# Side-chain replacements in a nanobody against alkyl hydroperoxide reductase

The target is alkyl hydroperoxide reductase from Betaproteobacteria.

Target sequence: MLAASAFKGKPLLLNFWATWCPPCVEELPLIDNFFLQNKAKGWQVLALAVDQAAPVTRFLTQSPLSFSVALAGFPGVEVSKSLGNSSGALPFTVVFGSSGHVLHRKMGKLTADDLGVWVSLPV

Starting nanobody, numbered sequentially along the chain: QLQLVESGGGLVQAGGSLRLSCTASGSVLLMGWFRQGPGKEREFVASITVASGLTYYVDSVKGRFTISRDNAKNTLYLQMNSLKSEDTAVYYCAAYSEGTDYSELHWGKGTRVTVSS

Structure prediction before any mutation:
Amino acid sequence: MLAASAFKGKPLLLNFWATWCPPCVEELPLIDNFFLQNKAKGWQVLALAVDQAAPVTRFLTQSPLSFSVALAGFPGVEVSKSLGNSSGALPFTVVFGSSGHVLHRKMGKLTADDLGVWVSLPV
Amino acid sequence: QLQLVESGGGLVQAGGSLRLSCTASGSVLLMGWFRQGPGKEREFVASITVASGLTYYVDSVKGRFTISRDNAKNTLYLQMNSLKSEDTAVYYCAAYSEGTDYSELHWGKGTRVTVSS
């Protein structure tokens, strides 16, 4: 409850990824840069791993990220589908506005243009 | 396109065993089993990573089900022991394929398991 309320009132970028997913890993530096540039404006980032603790911990030790990472496991595919990822493909990104409504979705790797457009729009 | 072909379902008495198989037609990164019981939503059962062989199980099947792979045959197995009536479901093989821009999720057509009391 309190964790959910802590995200309310601020935009959230939610990313579904995995250490075994090369295109997911390839986009992480872009997301990390986005977070660092926009956290002062209230942007939040959470990455949900369709993966397990050990490989994720090893990955993050080697390649640290500035935003939060949580585990969803293979069951996380159903969460992503409930958010509009009909194919279940990875990576998948959802942006929630400050009201909690979905503003944007992207299946596949993010680009700098995607993020640039999203940050320029009302949240 | 990646194809997943399940086999090994059938009718079994409670306490019995079955072994499910799923053969993938191409390169996969993660494989697993989901199931859908009568009138229920599809639920996760077990998974295994292809490269490292790391397994994970939903609590309700721990100690009874074992997931494994034969990498040479590109075939996933689910050994189901001590079967209960609540294990009755269509079992679906699921896998993430290798890809450049995204890893695509694929589903088999399913194999039916019926556990009689």

All structures and outcomes here are computed rather than measured, with each effect judged by comparing predicted interfaces.

## 1. Threonine in place of Ser52

Ser52 of the starting nanobody has no consistent contact with the target. With threonine there, the modelled interface improves, and this variant becomes the template, the design on which further replacements are made and judged.

Thr52 makes no lasting contact either. Elsewhere, binder Asp101 gains a backbone hydrogen bond with target Lys109, while binder Arg42 loses its salt bridge to target Glu78. The benefit is presumably indirect.

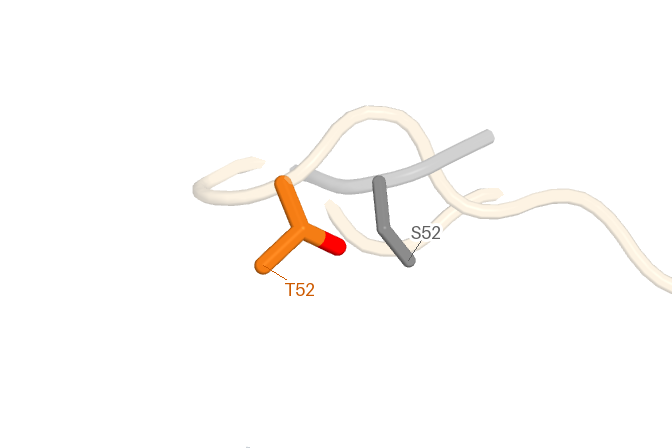
Threonine (orange) in place of Ser52 (gray), with no target residue, blue in these close-ups, near enough to be drawn. Here and below, any dashes link polar atoms that lie close in one sampled model; only those that persist from model to model count as bonds in the text.

## 2. Leucine in place of Tyr96

Binder Tyr96 lies against target Trp20 and Leu90 and forms a hydrogen bond to the backbone of target Gly88. Leucine is predicted to be severely damaging, so the template keeps tyrosine.

The variant cannot be placed reliably on the target. Leucine is hydrophobic but has neither the ring nor the hydroxyl, which suggests that this site needs aromatic packing, the hydrogen bond, or both.

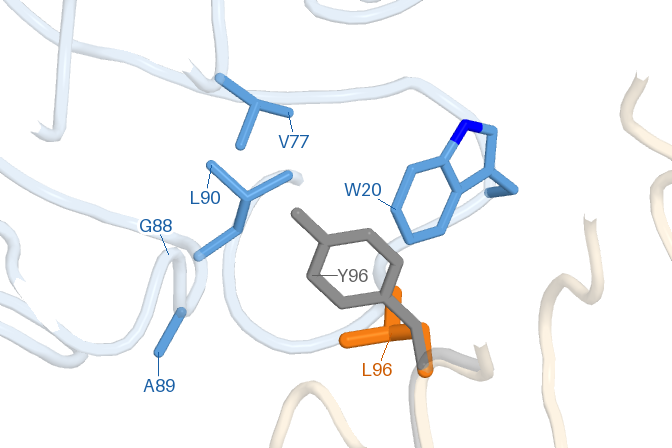
Leucine in place of Tyr96, laid onto the template's pose beside target Trp20, Val77, Gly88, Ala89 and Leu90.

## 3. Lysine in place of Leu30

The binder's Leu30 rests against two aromatic target residues, Trp20 and Phe74. Predicted affinity is far lower with lysine, and the replacement is dropped.

No dependable binding arrangement emerges. A likely cause is the cost of burying a charged amine against these largely nonpolar rings.

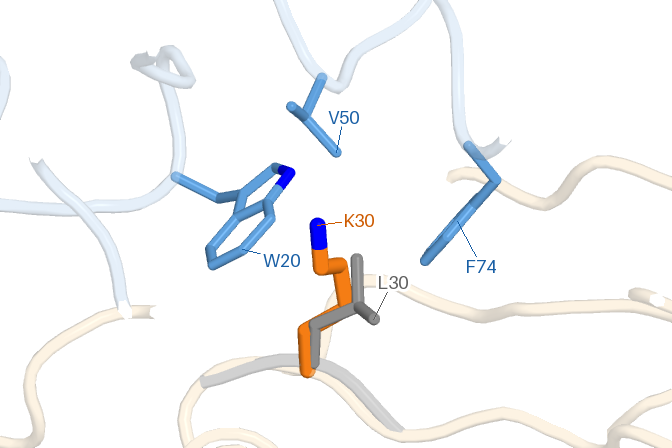
Lysine in place of Leu30, superimposed on the template's pose with target Trp20, Val50 and Phe74.

## 4. Glutamine in place of Ser103

Binder Ser103 meets target Leu90 through a hydrogen bond between their backbones. The glutamine variant is predicted to bind more tightly and becomes the template.

Gln103 keeps that bond and reaches target Trp20, Cys21 and Pro23. Binder Arg42 regains its salt bridge, binder Ala94 and Leu105 pick up target Phe74 and Val77 respectively, and the backbone bond from binder Asp101 is lost. With so much shifting, the gain cannot be assigned to the glutamine's own packing.

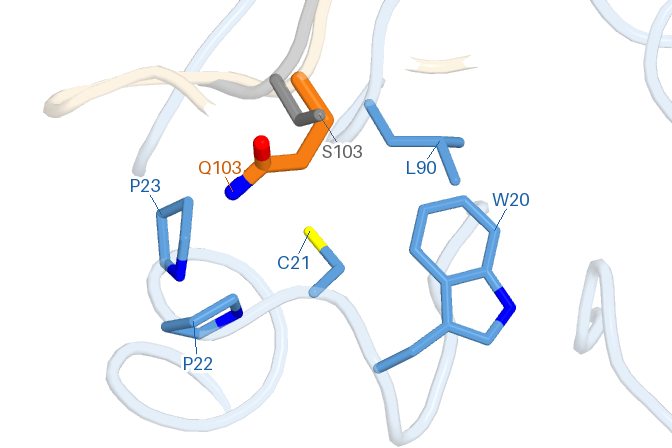
Glutamine in place of Ser103, with target Trp20, Cys21, Pro22, Pro23 and Leu90.

## 5. Alanine in place of Gln103

Alanine removes most of the side chain that touches target Trp20, Cys21 and Pro23. The replacement is predicted to be tolerated, with no clear gain, and the template retains Gln103.

Ala103 preserves only the backbone bond to Leu90. Binder Ala94 and Leu105 lose their packing around target Phe74 and Val77, while binder Thr49, Thr55 and Asp101 gain contacts with target Trp20, Gln52 and Lys109 respectively. A long side chain thus seems dispensable here, perhaps because other contacts compensate.

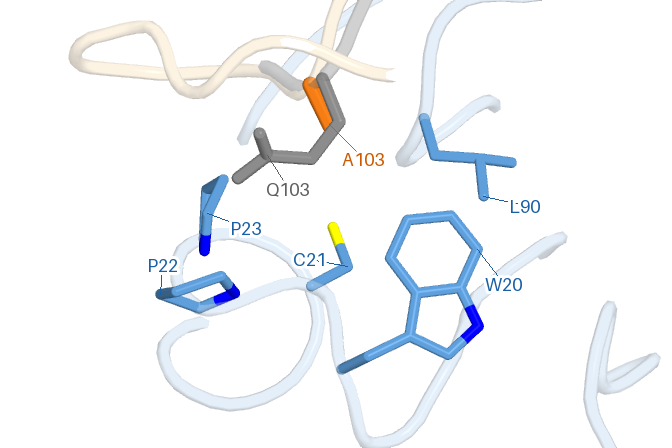
Alanine in place of Gln103, with target Trp20, Cys21, Pro22, Pro23 and Leu90.

## 6. Isoleucine in place of Leu30 and aspartate in place of Leu54

In the template, Leu30 contacts target Trp20 and Phe74, and Leu54 sits against target Pro55. Together the replacements are predicted to destabilize the complex, and neither is kept.

Ile30 touches Trp20 but not Phe74, which also loses binder Ala94. Asp54 exchanges the proline contact for a salt bridge with target Arg58. The lost nonpolar packing may outweigh the new ion pair, although the two replacements cannot be judged separately.

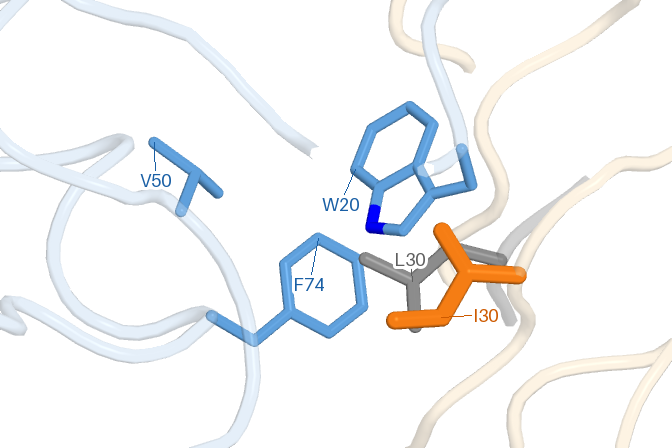
Isoleucine in place of Leu30, with target Trp20, Val50 and Phe74.

## 7. Arginine in place of Gly99

Binder Gly99 has no stable partner on the target. The modelled interface deteriorates with arginine, leaving the template unchanged. Arg99 finds no steady partner either, so the contacts do not explain the loss.

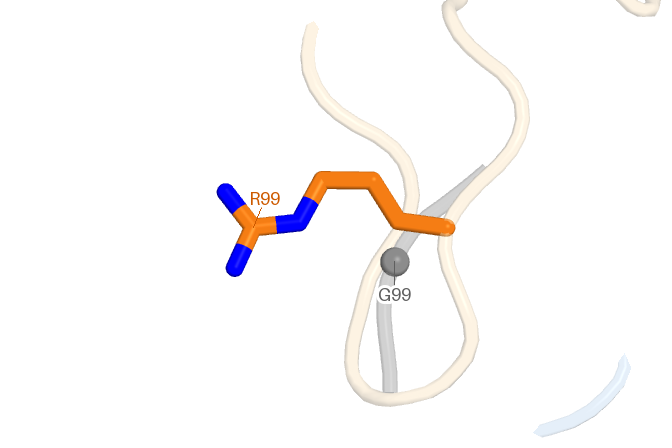
Arginine in place of Gly99, with no target residue close enough to be drawn.

## 8. Phenylalanine in place of Thr49

Binder Thr49 only grazes target Trp20 and Gln52. The phenylalanine variant is predicted to bind far more weakly and is set aside.

Its position on the target is too uncertain for contacts to be read. Plausibly, the space that holds a small threonine cannot accommodate a rigid ring.

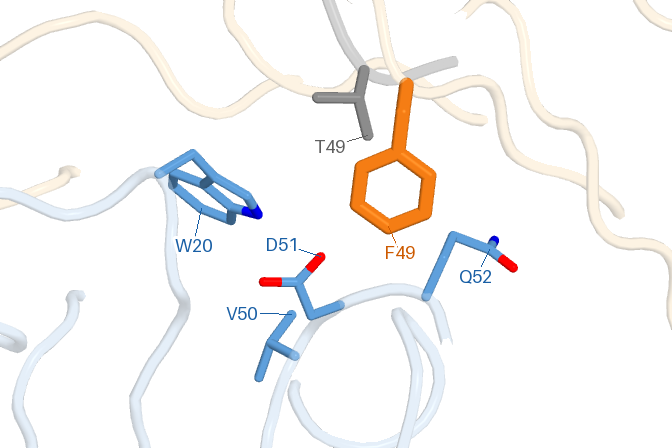
Phenylalanine in place of Thr49, with target Trp20, Val50, Asp51 and Gln52.

## 9. Valine in place of Tyr56

The binder's Tyr56 makes marginal contact with target Gln52. Predicted affinity is about the same with valine, and tyrosine stays.

Val56 and binder Leu54 both settle against Gln52. An aromatic ring appears unnecessary at position 56 in this template.

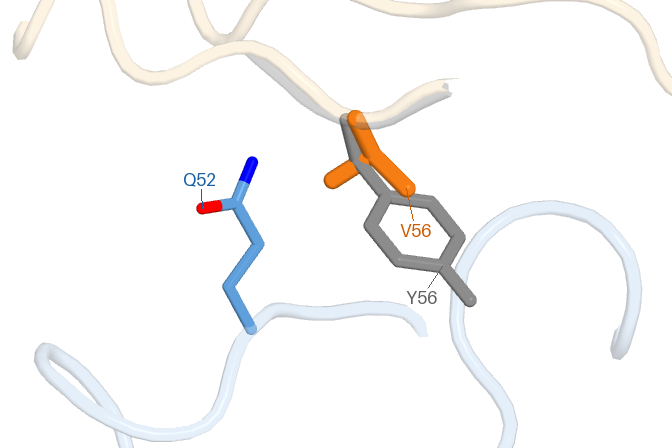
Valine in place of Tyr56, beside target Gln52.

## 10. Glutamine in place of Thr49

Here a longer, flexible polar side chain replaces the threonine that brushes target Trp20 and Gln52. Glutamine is predicted to be damaging, and Thr49 remains.

Gln49 leans on Trp20, but binder Ala94 loses target Phe74. The penalty is smaller than with phenylalanine, consistent with a cramped site where a flexible chain adapts better than a ring.

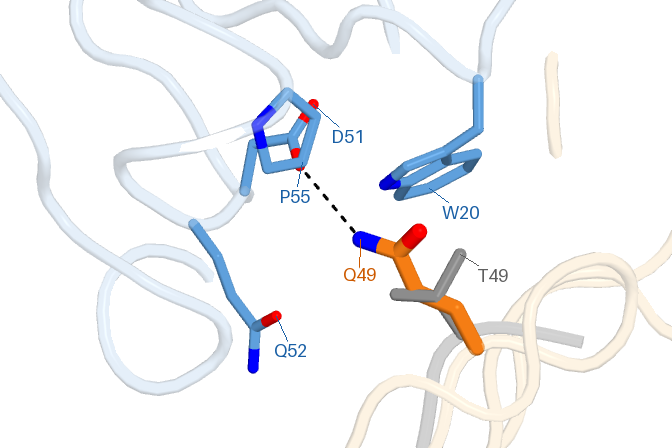
Glutamine in place of Thr49, with target Trp20, Asp51, Gln52 and Pro55.

## 11. Arginine in place of Ser47 and phenylalanine in place of Tyr96

Binder Ser47 touches target Phe74. Tyr96 now contacts target Trp20, Phe74, Ala89 and Leu90, besides its hydrogen bond to Gly88. This pair is predicted to destabilize the complex greatly and is not carried forward.

The prediction settles on no trustworthy arrangement. Phenylalanine lacks the hydrogen-bonding hydroxyl, and arginine brings bulk and charge next to Phe74. Either or both could be responsible.

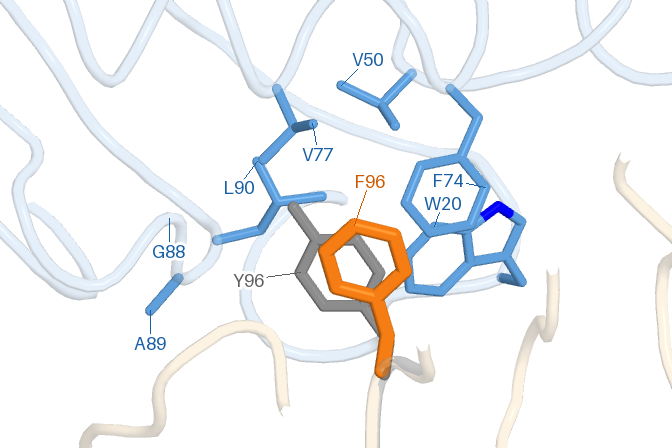
Phenylalanine in place of Tyr96, laid onto the template's pose among target residues including Trp20, Phe74, Gly88 and Leu90.

## 12. Arginine in place of Gly99 and alanine in place of Gln103

Binder Gly99 lacks a steady contact, whereas Gln103 touches target Trp20, Cys21 and Pro23 and bonds to the Leu90 backbone. The combination is predicted to be advantageous and becomes the template.

Arg99 just reaches Pro23, and Ala103 keeps the backbone bond. Binder Leu29 and Tyr56 gain packing with target Pro22 and Phe74 respectively, and binder Thr55 gains a backbone hydrogen bond to target Gln52. Binder Phe34 loses target Phe74 and Val77, and the Arg42 salt bridge disappears.

Singly, Arg99 is predicted to be damaging and Ala103 neutral, so the benefit belongs to the pair. Perhaps the smaller residue at 103 lets the arginine-bearing loop sit differently.

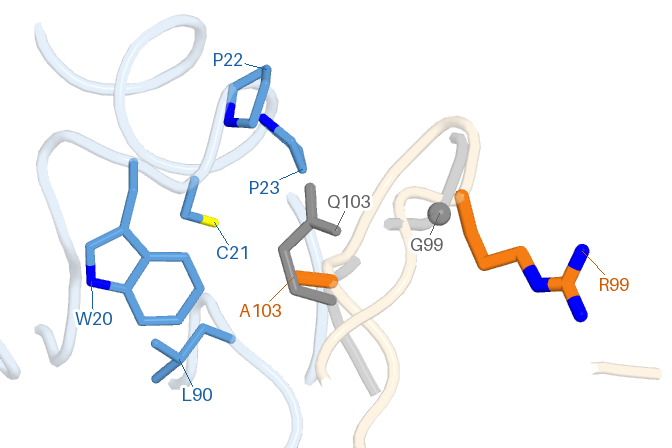
Arginine in place of Gly99 and alanine in place of Gln103, with target Trp20, Cys21, Pro22, Pro23 and Leu90.

## 13. Lysine in place of Asp101

Binder Asp101 engages target Lys109 through packing, a backbone hydrogen bond and a salt bridge. Predicted affinity is lower after the charge reversal, so aspartate stays.

Lys101 keeps the packing and backbone bond but cannot form the salt bridge. Setting two positive charges together probably explains the loss, despite added packing of binder Phe34 and Tyr96 around target Phe74.

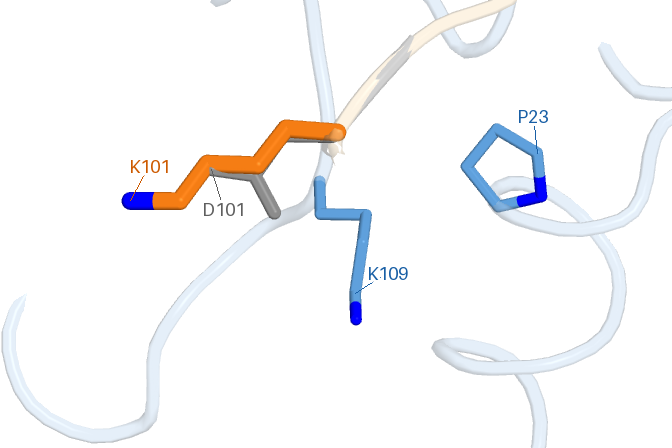
Lysine in place of Asp101, with target Pro23 and Lys109.

## 14. Alanine in place of Thr100

Binder Thr100 lightly touches target Pro23 and Lys109. With alanine the modelled interface is essentially unchanged, and the template stands.

Ala100 skims the same residues and target Glu26, suggesting that the threonine side chain contributes little.

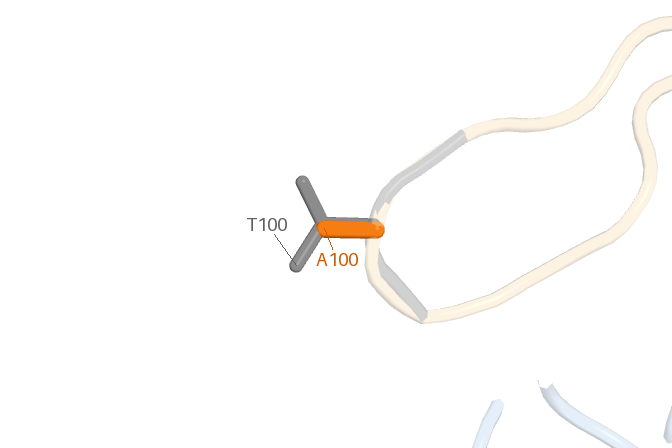
Alanine in place of Thr100, with no target residue near enough to be shown.

## 15. Glutamine in place of Thr55

The backbone of binder Thr55 forms a hydrogen bond to target Gln52. Glutamine is predicted to be tolerated but brings no advantage and is not adopted.

Gln55 has only a glancing contact with Gln52, and binder Arg42 no longer lies near the like charge of target Lys81. These changes may cancel, or both may be minor.

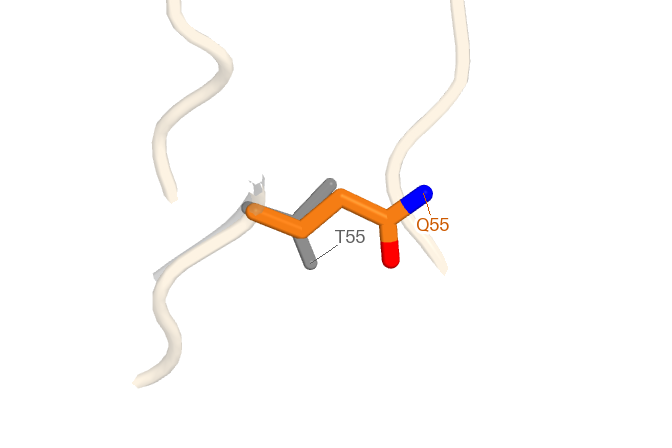
Glutamine in place of Thr55, with no target residue within drawing range.

## 16. Leucine in place of Glu98

Binder Glu98 lies against target Pro22. Leucine leaves predicted affinity about level, and the template keeps glutamate.

Leu98 contacts both Pro22 and target Pro23. Proline rings suit a nonpolar neighbor, yet the extra packing apparently adds little here.

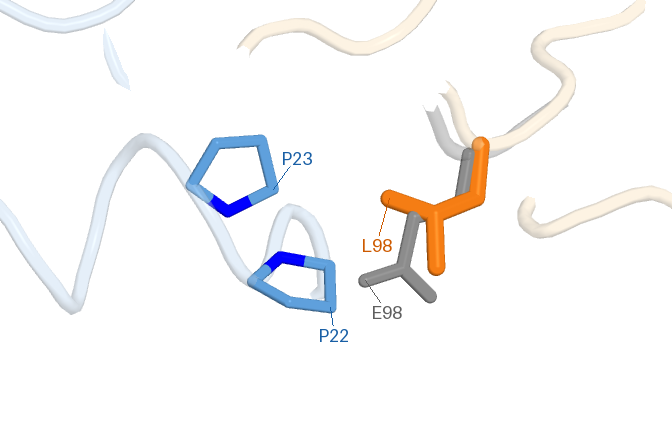
Leucine in place of Glu98, with target Pro22 and Pro23.

## 17. Arginine in place of Glu98

This replacement reverses the charge of the same binder residue beside target Pro22. The modelled interface neither improves nor deteriorates appreciably, so Glu98 is retained.

Arg98 keeps the proline contact and adds a salt bridge with target Glu26, whose benefit may be offset by the cost of displacing water. Acidic, nonpolar and basic residues all fare alike at this position.

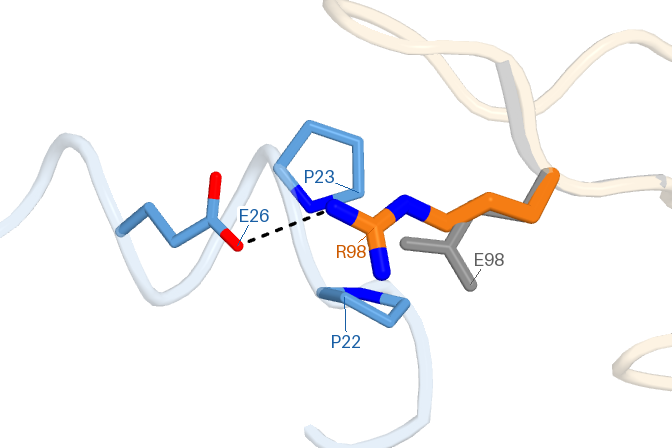
Arginine in place of Glu98, with target Pro22, Pro23 and Glu26.

## The preferred design and what the predictions favor

Variant 12 ranks highest in the series. It differs from the starting nanobody by Thr52, Arg99 and Ala103, has a confidently modelled interface, and is predicted to bind much more tightly.

Final sequence: QLQLVESGGGLVQAGGSLRLSCTASGSVLLMGWFRQGPGKEREFVASITVATGLTYYVDSVKGRFTISRDNAKNTLYLQMNSLKSEDTAVYYCAAYSERTDYAELHWGKGTRVTVSS

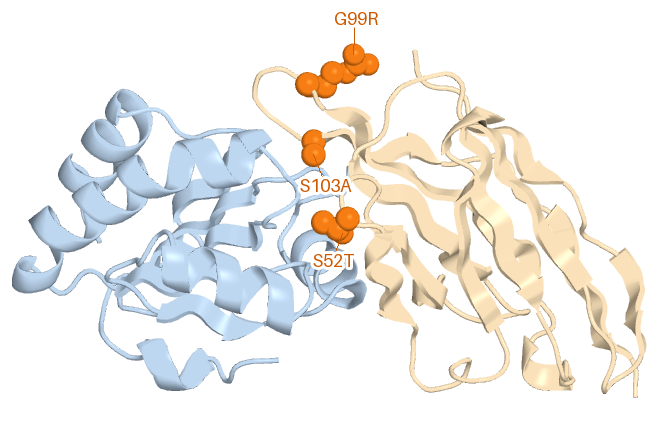
The whole final complex, with the target pale blue, the binder pale orange and the side chains that differ from the start as orange spheres.

The predictions favor a binder that covers target Trp20 and Phe74 with nonpolar side chains and forms hydrogen bonds to the target backbone at Gly88 and Leu90. On the binder, this means leucine at 30 and tyrosine at 96, supported by Leu29, Phe44, Leu54, Tyr102 and Leu105. An acidic residue at 101 is favored opposite target Lys109, as is a small one at 49.

Binder position 103 bonds through its backbone and accepts glutamine or alanine, but arginine at 99 is favored only alongside the alanine. Threonine is preferred to serine at 52 without any steady contact. Positions 55, 56, 98 and 100 tolerate the replacements tried.

The predictions argue against lysine at 30 or 101, leucine at 96 and bulk at 49. They also disfavor Ile30 with Asp54 and Arg47 with Phe96, each assessed only as a pair.